The target was the HTH-type transcriptional activator HxlR: MIKWNGKEYRCPVEVGMDAISGKWKSLILWHLHEGDKRYKELERIVPGVSQKMLTQQLKEMERDGLLIRTVYPEVPPRVEYALTPLGHSAFPILKMMHDWAIDELGCEHACTRSSD

The starting binder was a nanobody: EVQLLESGGGLVQPGGSLRLSCAASGRGSRILAVGWFRQAPGKGREFVATILWSTGSAYYGDSVKGRFTISRDNSKNTAYLQMNSLRAEDTAVYYCAAVVVKIDPDGDLNVSVYWGQGTQVTVSS

This is the structural model for those sequences.
Amino acid sequence: MIKWNGKEYRCPVEVGMDAISGKWKSLILWHLHEGDKRYKELERIVPGVSQKMLTQQLKEMERDGLLIRTVYPEVPPRVEYALTPLGHSAFPILKMMHDWAIDELGCEHACTRSSD
Amino acid sequence: EVQLLESGGGLVQPGGSLRLSCAASGRGSRILAVGWFRQAPGKGREFVATILWSTGSAYYGDSVKGRFTISRDNSKNTAYLQMNSLRAEDTAVYYCAAVVVKIDPDGDLNVSVYWGQGTQVTVSS
């Protein structure tokens, strides 16, 4: 058994899937690869996510070492989320899944880029 | 507890080169990844490069691809950022960050992120 951040797993692929898979985490990681985002920006660009679910997903990703929350001392304070080095290293995995869906599964559209 | 010691910054002319170092210290931890970020005055923090410790696989921000190379020396727990063909736009404080895992007494793997204090890189004619 593998123990990772308080959870037990039989196979390392399960650790990877829990860290970056699913509708919310994959989209969060994808868009943070474009640049740091505020909570409200993430809420806007991850369609269908509730505030409770988004908060939970961000905390799990932070616990897994994929992103960090940074408070900039401005007036009012600016809070942003950013990928860590490990988080950035995971983007190519998502990019391969994205490209495979386009190339082999017939998906006709790339992910929409976030715009501010 | 892991500490990161950054070095190698300085003043350089456009087109020049610098090599940054990020040495990690601390017992009982294993490095998963090390990377660099940079922040210019009045701007947000920008991803520069990351390297996976076990494989040596490297990933770069778009603005530095082809000019910067990240590497590591496992025996010294040190990552290096070779910055070539430097431009005025590369002027910033450069921060290294390390993602590490530690095994607690129960065999649980726990992840932590550590940041260096930053080193200034200035590119000017």

Every structure and change in binding described here was computed, not measured. Numbering runs sequentially along each chain, and residues belong to the nanobody unless marked as the target's.

The site had two main parts. A helical stretch, target Pro85 to Pro92, met all three CDR loops and the framework residues Phe37 and Phe47. Near the target's N-terminus, its Lys3 to Gly6 formed hydrogen bonds with CDR3. Each mutant was built on the best design so far.

The first mutant was Ser29Phe/Leu109Gln. Ser29 in CDR1 had no steady contact, while Leu109 in CDR3 lay against target Trp4 and paired backbones with target Lys3 and Asn5. As a result of these swaps, predicted affinity increased, and both were kept. Gln109 made the same contacts and Phe29 gained none, leaving the improvement unexplained.

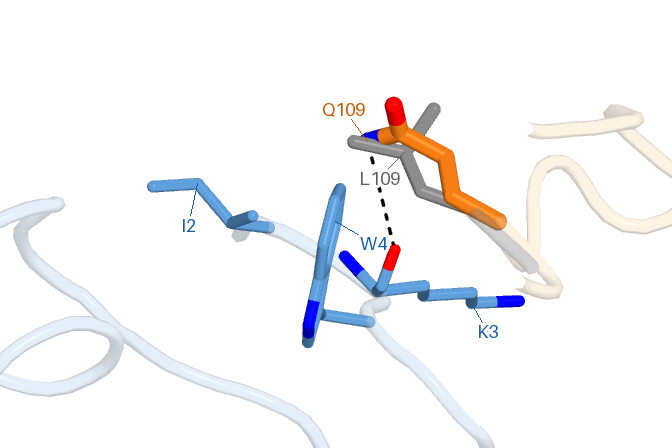
Leu109Gln beside target Ile2, Lys3 and Trp4, with the old side chain gray, the new one orange and the target's residues blue. These views use one predicted model apiece and draw its polar contacts as dashes; the text goes by what most predictions agree on, which may be fewer bonds.

In Ala33Pro/Leu52Ile/Asp108Glu, Ala33 had touched target Pro85 and Leu86, and Leu52 target Ser89. Asp108 had rested on target Lys3 and hydrogen-bonded to the backbone of target Asn5 and Gly6. In modelled binding, the advantage went to the best design so far. Packing persisted, but Glu108 lost the bond to target Asn5, perhaps because of its extra length.

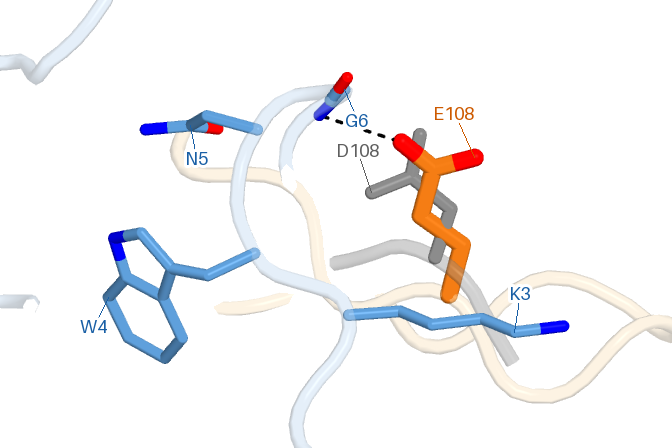
Asp108Glu beside target Lys3 to Gly6.

Thr50Arg/Ala97His changed two residues lying against target Pro85. Thr50 had also hydrogen-bonded to that proline's backbone and touched target Ser89. Predicted recognition of HxlR was far poorer than in the best design so far. No reliable binding arrangement emerged, possibly because the larger side chains crowded the helix.

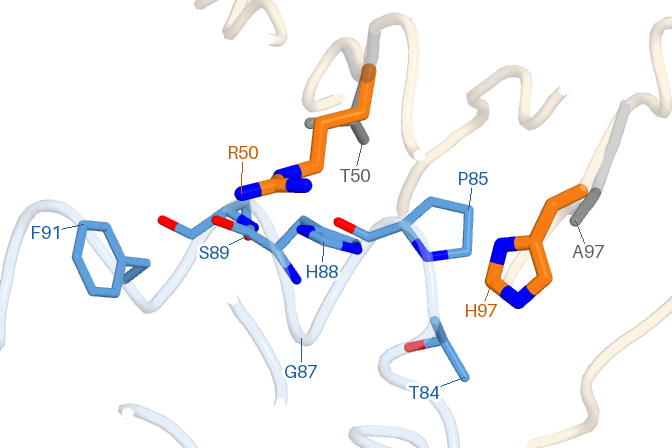
Thr50Arg/Ala97His laid onto the earlier pose, near target Pro85, His88 and Ser89.

Val100Thr/Asp108Asn altered a valine without steady contacts and the aspartate bonded to target Asn5 and Gly6. The computed consequence for complex formation was negligible, and neither swap was kept. Asn108 held those bonds and added one to the backbone of target Trp4, so an extra hydrogen bond did not guarantee a gain.

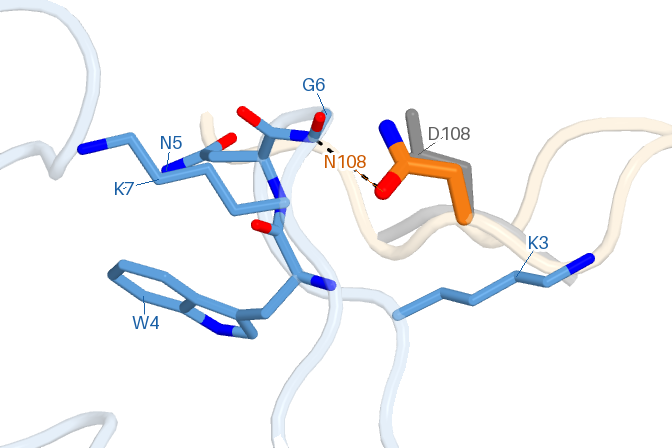
Asp108Asn beside target Lys3 to Lys7.

Ala33Gln/Thr50Asp/Val113Gly replaced two neighbours of target Pro85 and a valine resting on target Thr84. With these swaps, predicted affinity fell sharply. The nanobody could not be placed with confidence. A charged aspartate cannot donate a hydrogen bond as threonine does, which may have contributed.

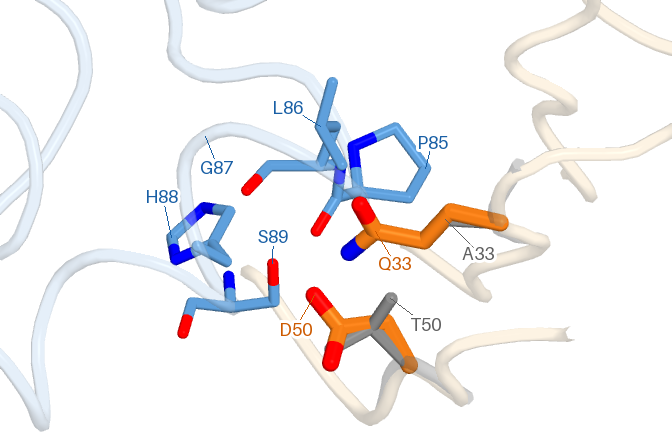
Ala33Gln/Thr50Asp laid onto the earlier pose, near target Pro85 to Ser89.

In Ala97Arg/Asp108Ser, the alanine had touched target Pro85 and the aspartate target Lys3, Asn5 and Gly6. The best design so far had a large advantage in predicted binding. The mutant's placement was uncertain, and crowding at position 97 was again a plausible cause.

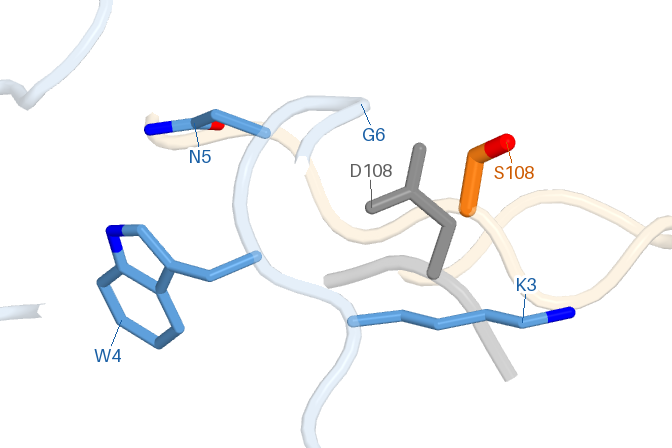
Asp108Ser laid onto the earlier pose, beside target Lys3 to Gly6.

Leu32Phe/Tyr59Val changed a leucine touching target Trp4 and Leu86 and a tyrosine covering target Ser89 and Pro92. Modelled recognition was poorer in this mutant. Phe32 kept both partners, but Val59 only grazed the helix, and Asp108 lost its bond to target Asn5. Valine was probably too short to replace the ring.

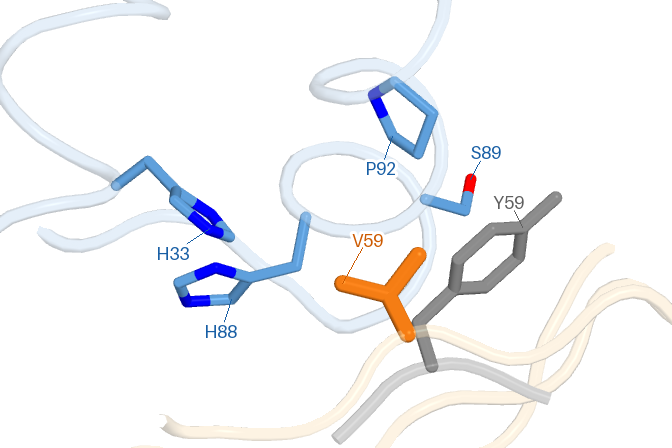
Tyr59Val near target His88, Ser89 and Pro92.

In Leu52His/Gly107Ser/Val113His, Leu52 had met target Ser89, Gly107 had brushed target Lys3, and Val113 had sat on target Thr84. The predicted consequence was a large loss of binding. His52 gained a hydrogen bond to target Ser89, Thr50 reached target His88, and His113 shifted to target Ile68. However, Arg45 lost a salt bridge to target Asp36, and Asp106 and Gln109 lost backbone bonds to target Lys3, which likely outweighed the gains.

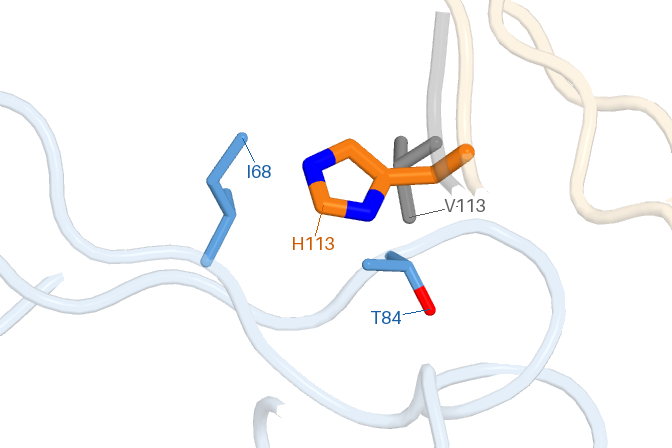
Val113His near target Ile68 and Thr84.

Gly35Phe/Thr50Asp/Tyr59Phe involved a glycine just reaching target Pro85, the threonine bonded to that proline, and the tyrosine over target Ser89 and Pro92. As a result, expected affinity dropped steeply. No dependable complex was obtained. Bulk at 35 or the missing hydroxyl at 50 could have been responsible.

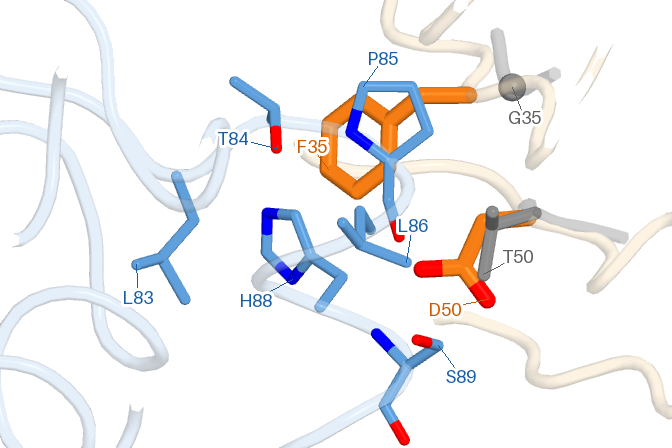
Gly35Phe/Thr50Asp laid onto the earlier pose, near target Thr84, Pro85 and His88.

Thr50His/Asn110Thr changed the same threonine and an asparagine that skimmed target Asn5. Predicted binding strongly favored the best design so far. The new contacts could not be established, but a histidine ring may have fitted poorly against the helix.

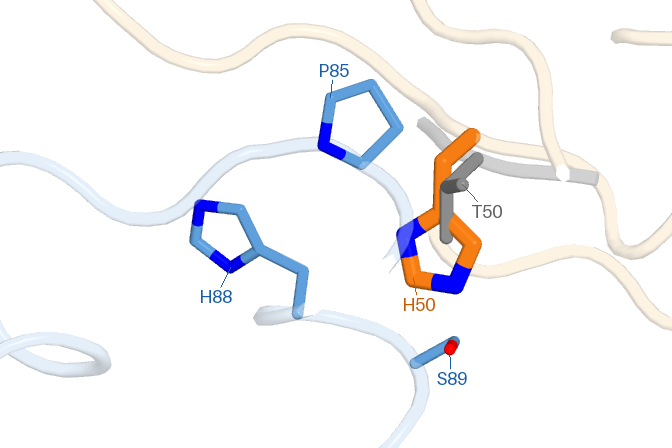
Thr50His near target Pro85, His88 and Ser89.

Gly35Leu/Tyr59Gly replaced the glycine beside target Pro85 and the tyrosine covering target Ser89 and Pro92. Computed recognition was much poorer in this mutant. With no trustworthy pose, crowding at 35 and lost packing at 59 both remained possible explanations.

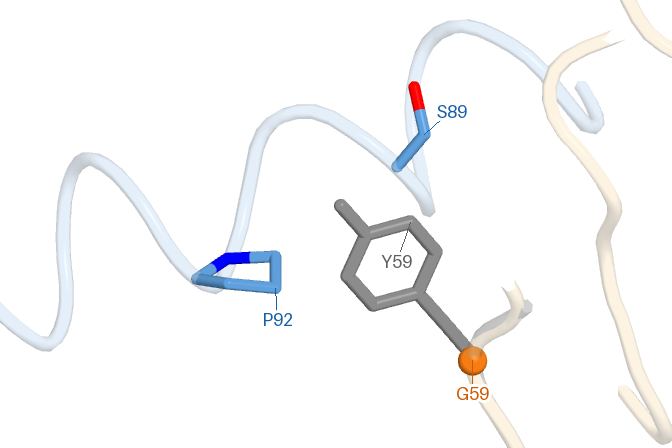
Tyr59Gly laid onto the earlier pose, near target Ser89 and Pro92.

Leu32Phe/Asp108Tyr/Val113Tyr placed rings at positions that had contacted, respectively, the target's Trp4 and Leu86, its N-terminal segment, and its Thr84. The consequence was a large predicted loss. Tyr108 spread over target Lys3, Gly6, Lys7 and Glu8, and Tyr113 over target Ile68, Thr84 and Pro85. Yet position 108 lost its hydrogen bonds and Phe32 left target Leu86, and the wider packing apparently could not compensate.

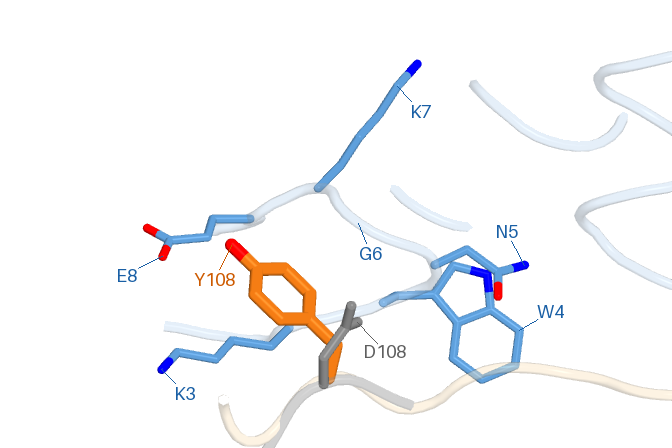
Asp108Tyr beside target Lys3 to Glu8.

Pro105Ser/Asp108Asn/Val111Pro lay within CDR3. Pro105 had no steady contact, Asp108 bonded to target Asn5 and Gly6, and Val111 touched target Trp4 and Asp64 while its backbone bonded to target Asn5. With these swaps, predicted affinity rose, and all three were kept. Asn108 added a bond to the backbone of target Trp4 and packing against target Asn5. Pro111 retained the valine's packing and leaned on target Asn5 instead of bonding to it. Because Asp108Asn had earlier been part of a tie, loop stiffening by Pro111 was a plausible contributor, though no swap was isolated.

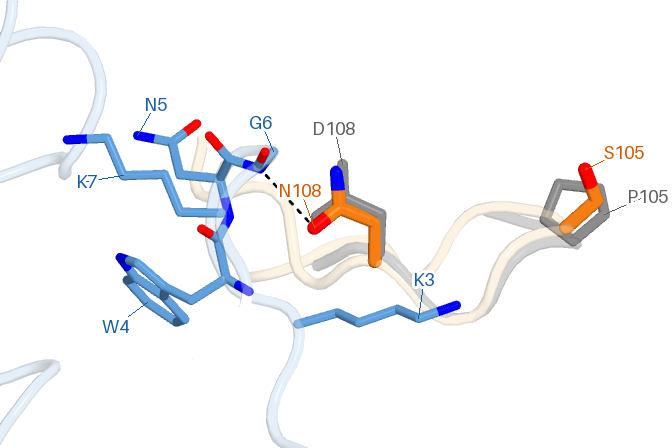
Pro105Ser/Asp108Asn with target Lys3 to Lys7.

Ile103Val/Ser112Asn changed two CDR3 residues without lasting target contacts. Against the best design so far, predicted binding was roughly a tie, and neither swap was kept. The new residues did not engage the target either, which probably explains the result.

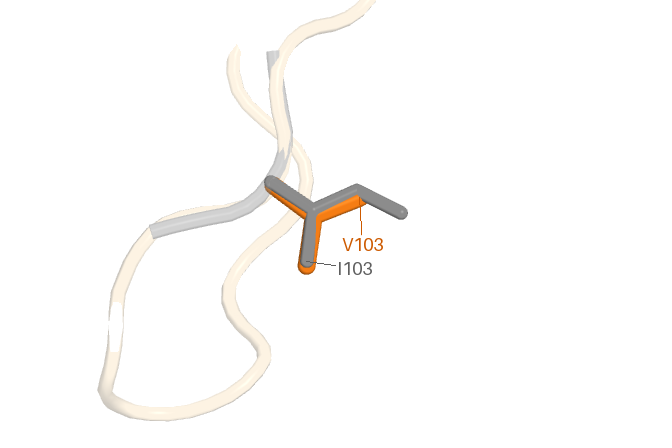
Ile103Val, with no target residue close enough to be drawn.

In Ala97Phe/Val99Tyr/Gln109Tyr, the old side chains had touched target Pro85, Leu86 and Trp4, respectively. Modelled recognition was far poorer than in the best design so far. The complex was left unresolved, as with every enlargement of Ala97, suggesting little room there.

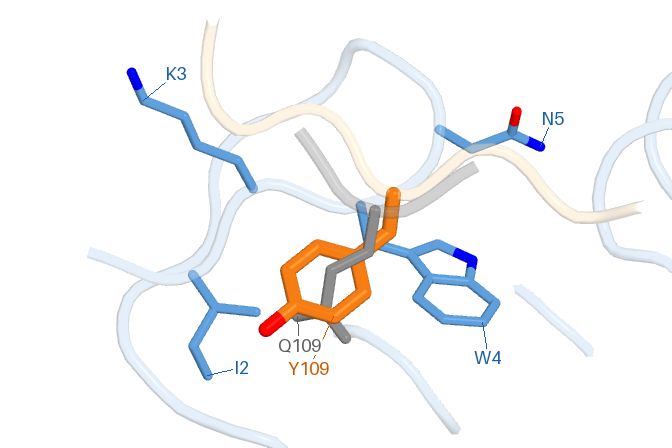
Gln109Tyr laid onto the earlier pose, beside target Ile2 to Asn5.

In Thr50Leu/Leu52Lys/Pro111Asn, Thr50 had bonded to target Pro85, Leu52 had met target Ser89, and Pro111 had touched target Trp4, Asn5 and Asp64. The computed effect on complex formation was a heavy loss. No reliable pose emerged. Removing the hydroxyl, adding a charge or loosening the loop could each have mattered.

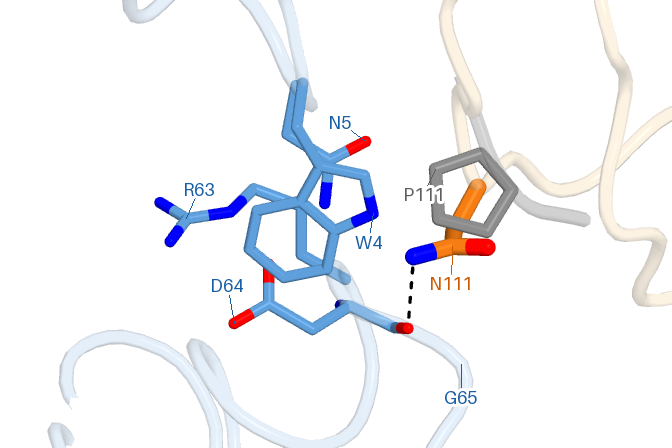
Pro111Asn near target Trp4, Asn5 and Asp64.

Thr50Asn/Val101Thr replaced the threonine bonded to target Pro85 and a valine resting on target Trp4. As a result, predicted affinity decreased greatly. Asn50 preserved the bond and packing, and Val113 gained contact with target Gly65, but Thr101 scarcely reached target Trp4. Weaker hydrophobic packing may have contributed, although the contacts did not explain so large a drop.

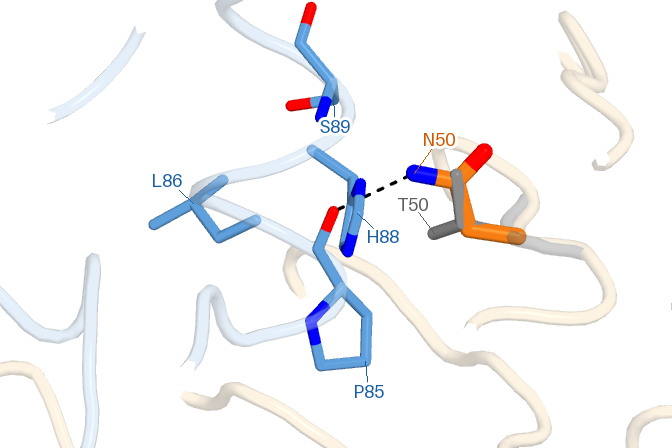
Thr50Asn near target Pro85, Leu86, His88 and Ser89.

The best design overall carried Ser29Phe/Pro105Ser/Asp108Asn/Leu109Gln/Val111Pro: EVQLLESGGGLVQPGGSLRLSCAASGRGFRILAVGWFRQAPGKGREFVATILWSTGSAYYGDSVKGRFTISRDNSKNTAYLQMNSLRAEDTAVYYCAAVVVKIDSDGNQNPSVYWGQGTQVTVSS

It was predicted to bind far better than the starting nanobody, with moderate confidence in the modelled interface.

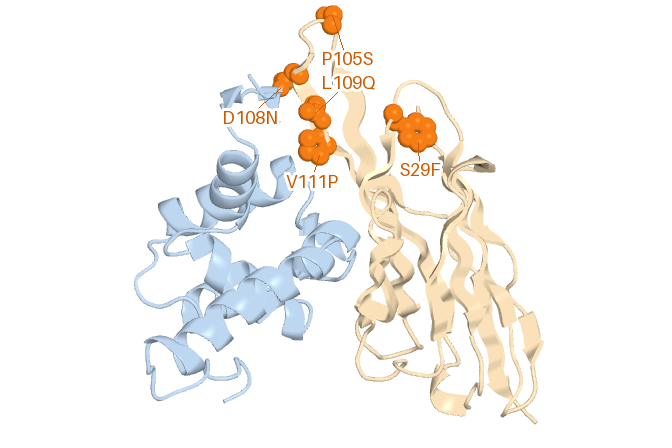
The final complex, with the target pale blue, the nanobody pale orange and the side chains that differ from the start as orange spheres.

At the target helix, the predictions favored small residues around its Pro85: Ala33, Gly35, Ala97 and the hydrogen-bonding Thr50. Larger hydrophobic side chains surrounded them, with Leu32 and Val99 on target Leu86, Phe37 and Phe47 on target His88, and Leu52 and Tyr59 on target Ser89. Nearby, compact Val113 met target Thr84, Trp115 covered target Ile68, and Arg45 paired with target Asp36 and Thr70.

At the target's N-terminus, they favored a CDR3 that preserved the backbone bonds of Asp106 and Gln109, offered a short polar side chain at 108, and set nonpolar Val101 and Pro111 against target Trp4. Both improvements included swaps in this loop and left the residues facing the helix alone. Since swaps always came in groups, individual blame remained uncertain, but the predictions argued against adding bulk at 35 or 97, replacing Thr50 or Val113, removing the ring at 59, or trading hydrogen bonds to the target's backbone for wider packing.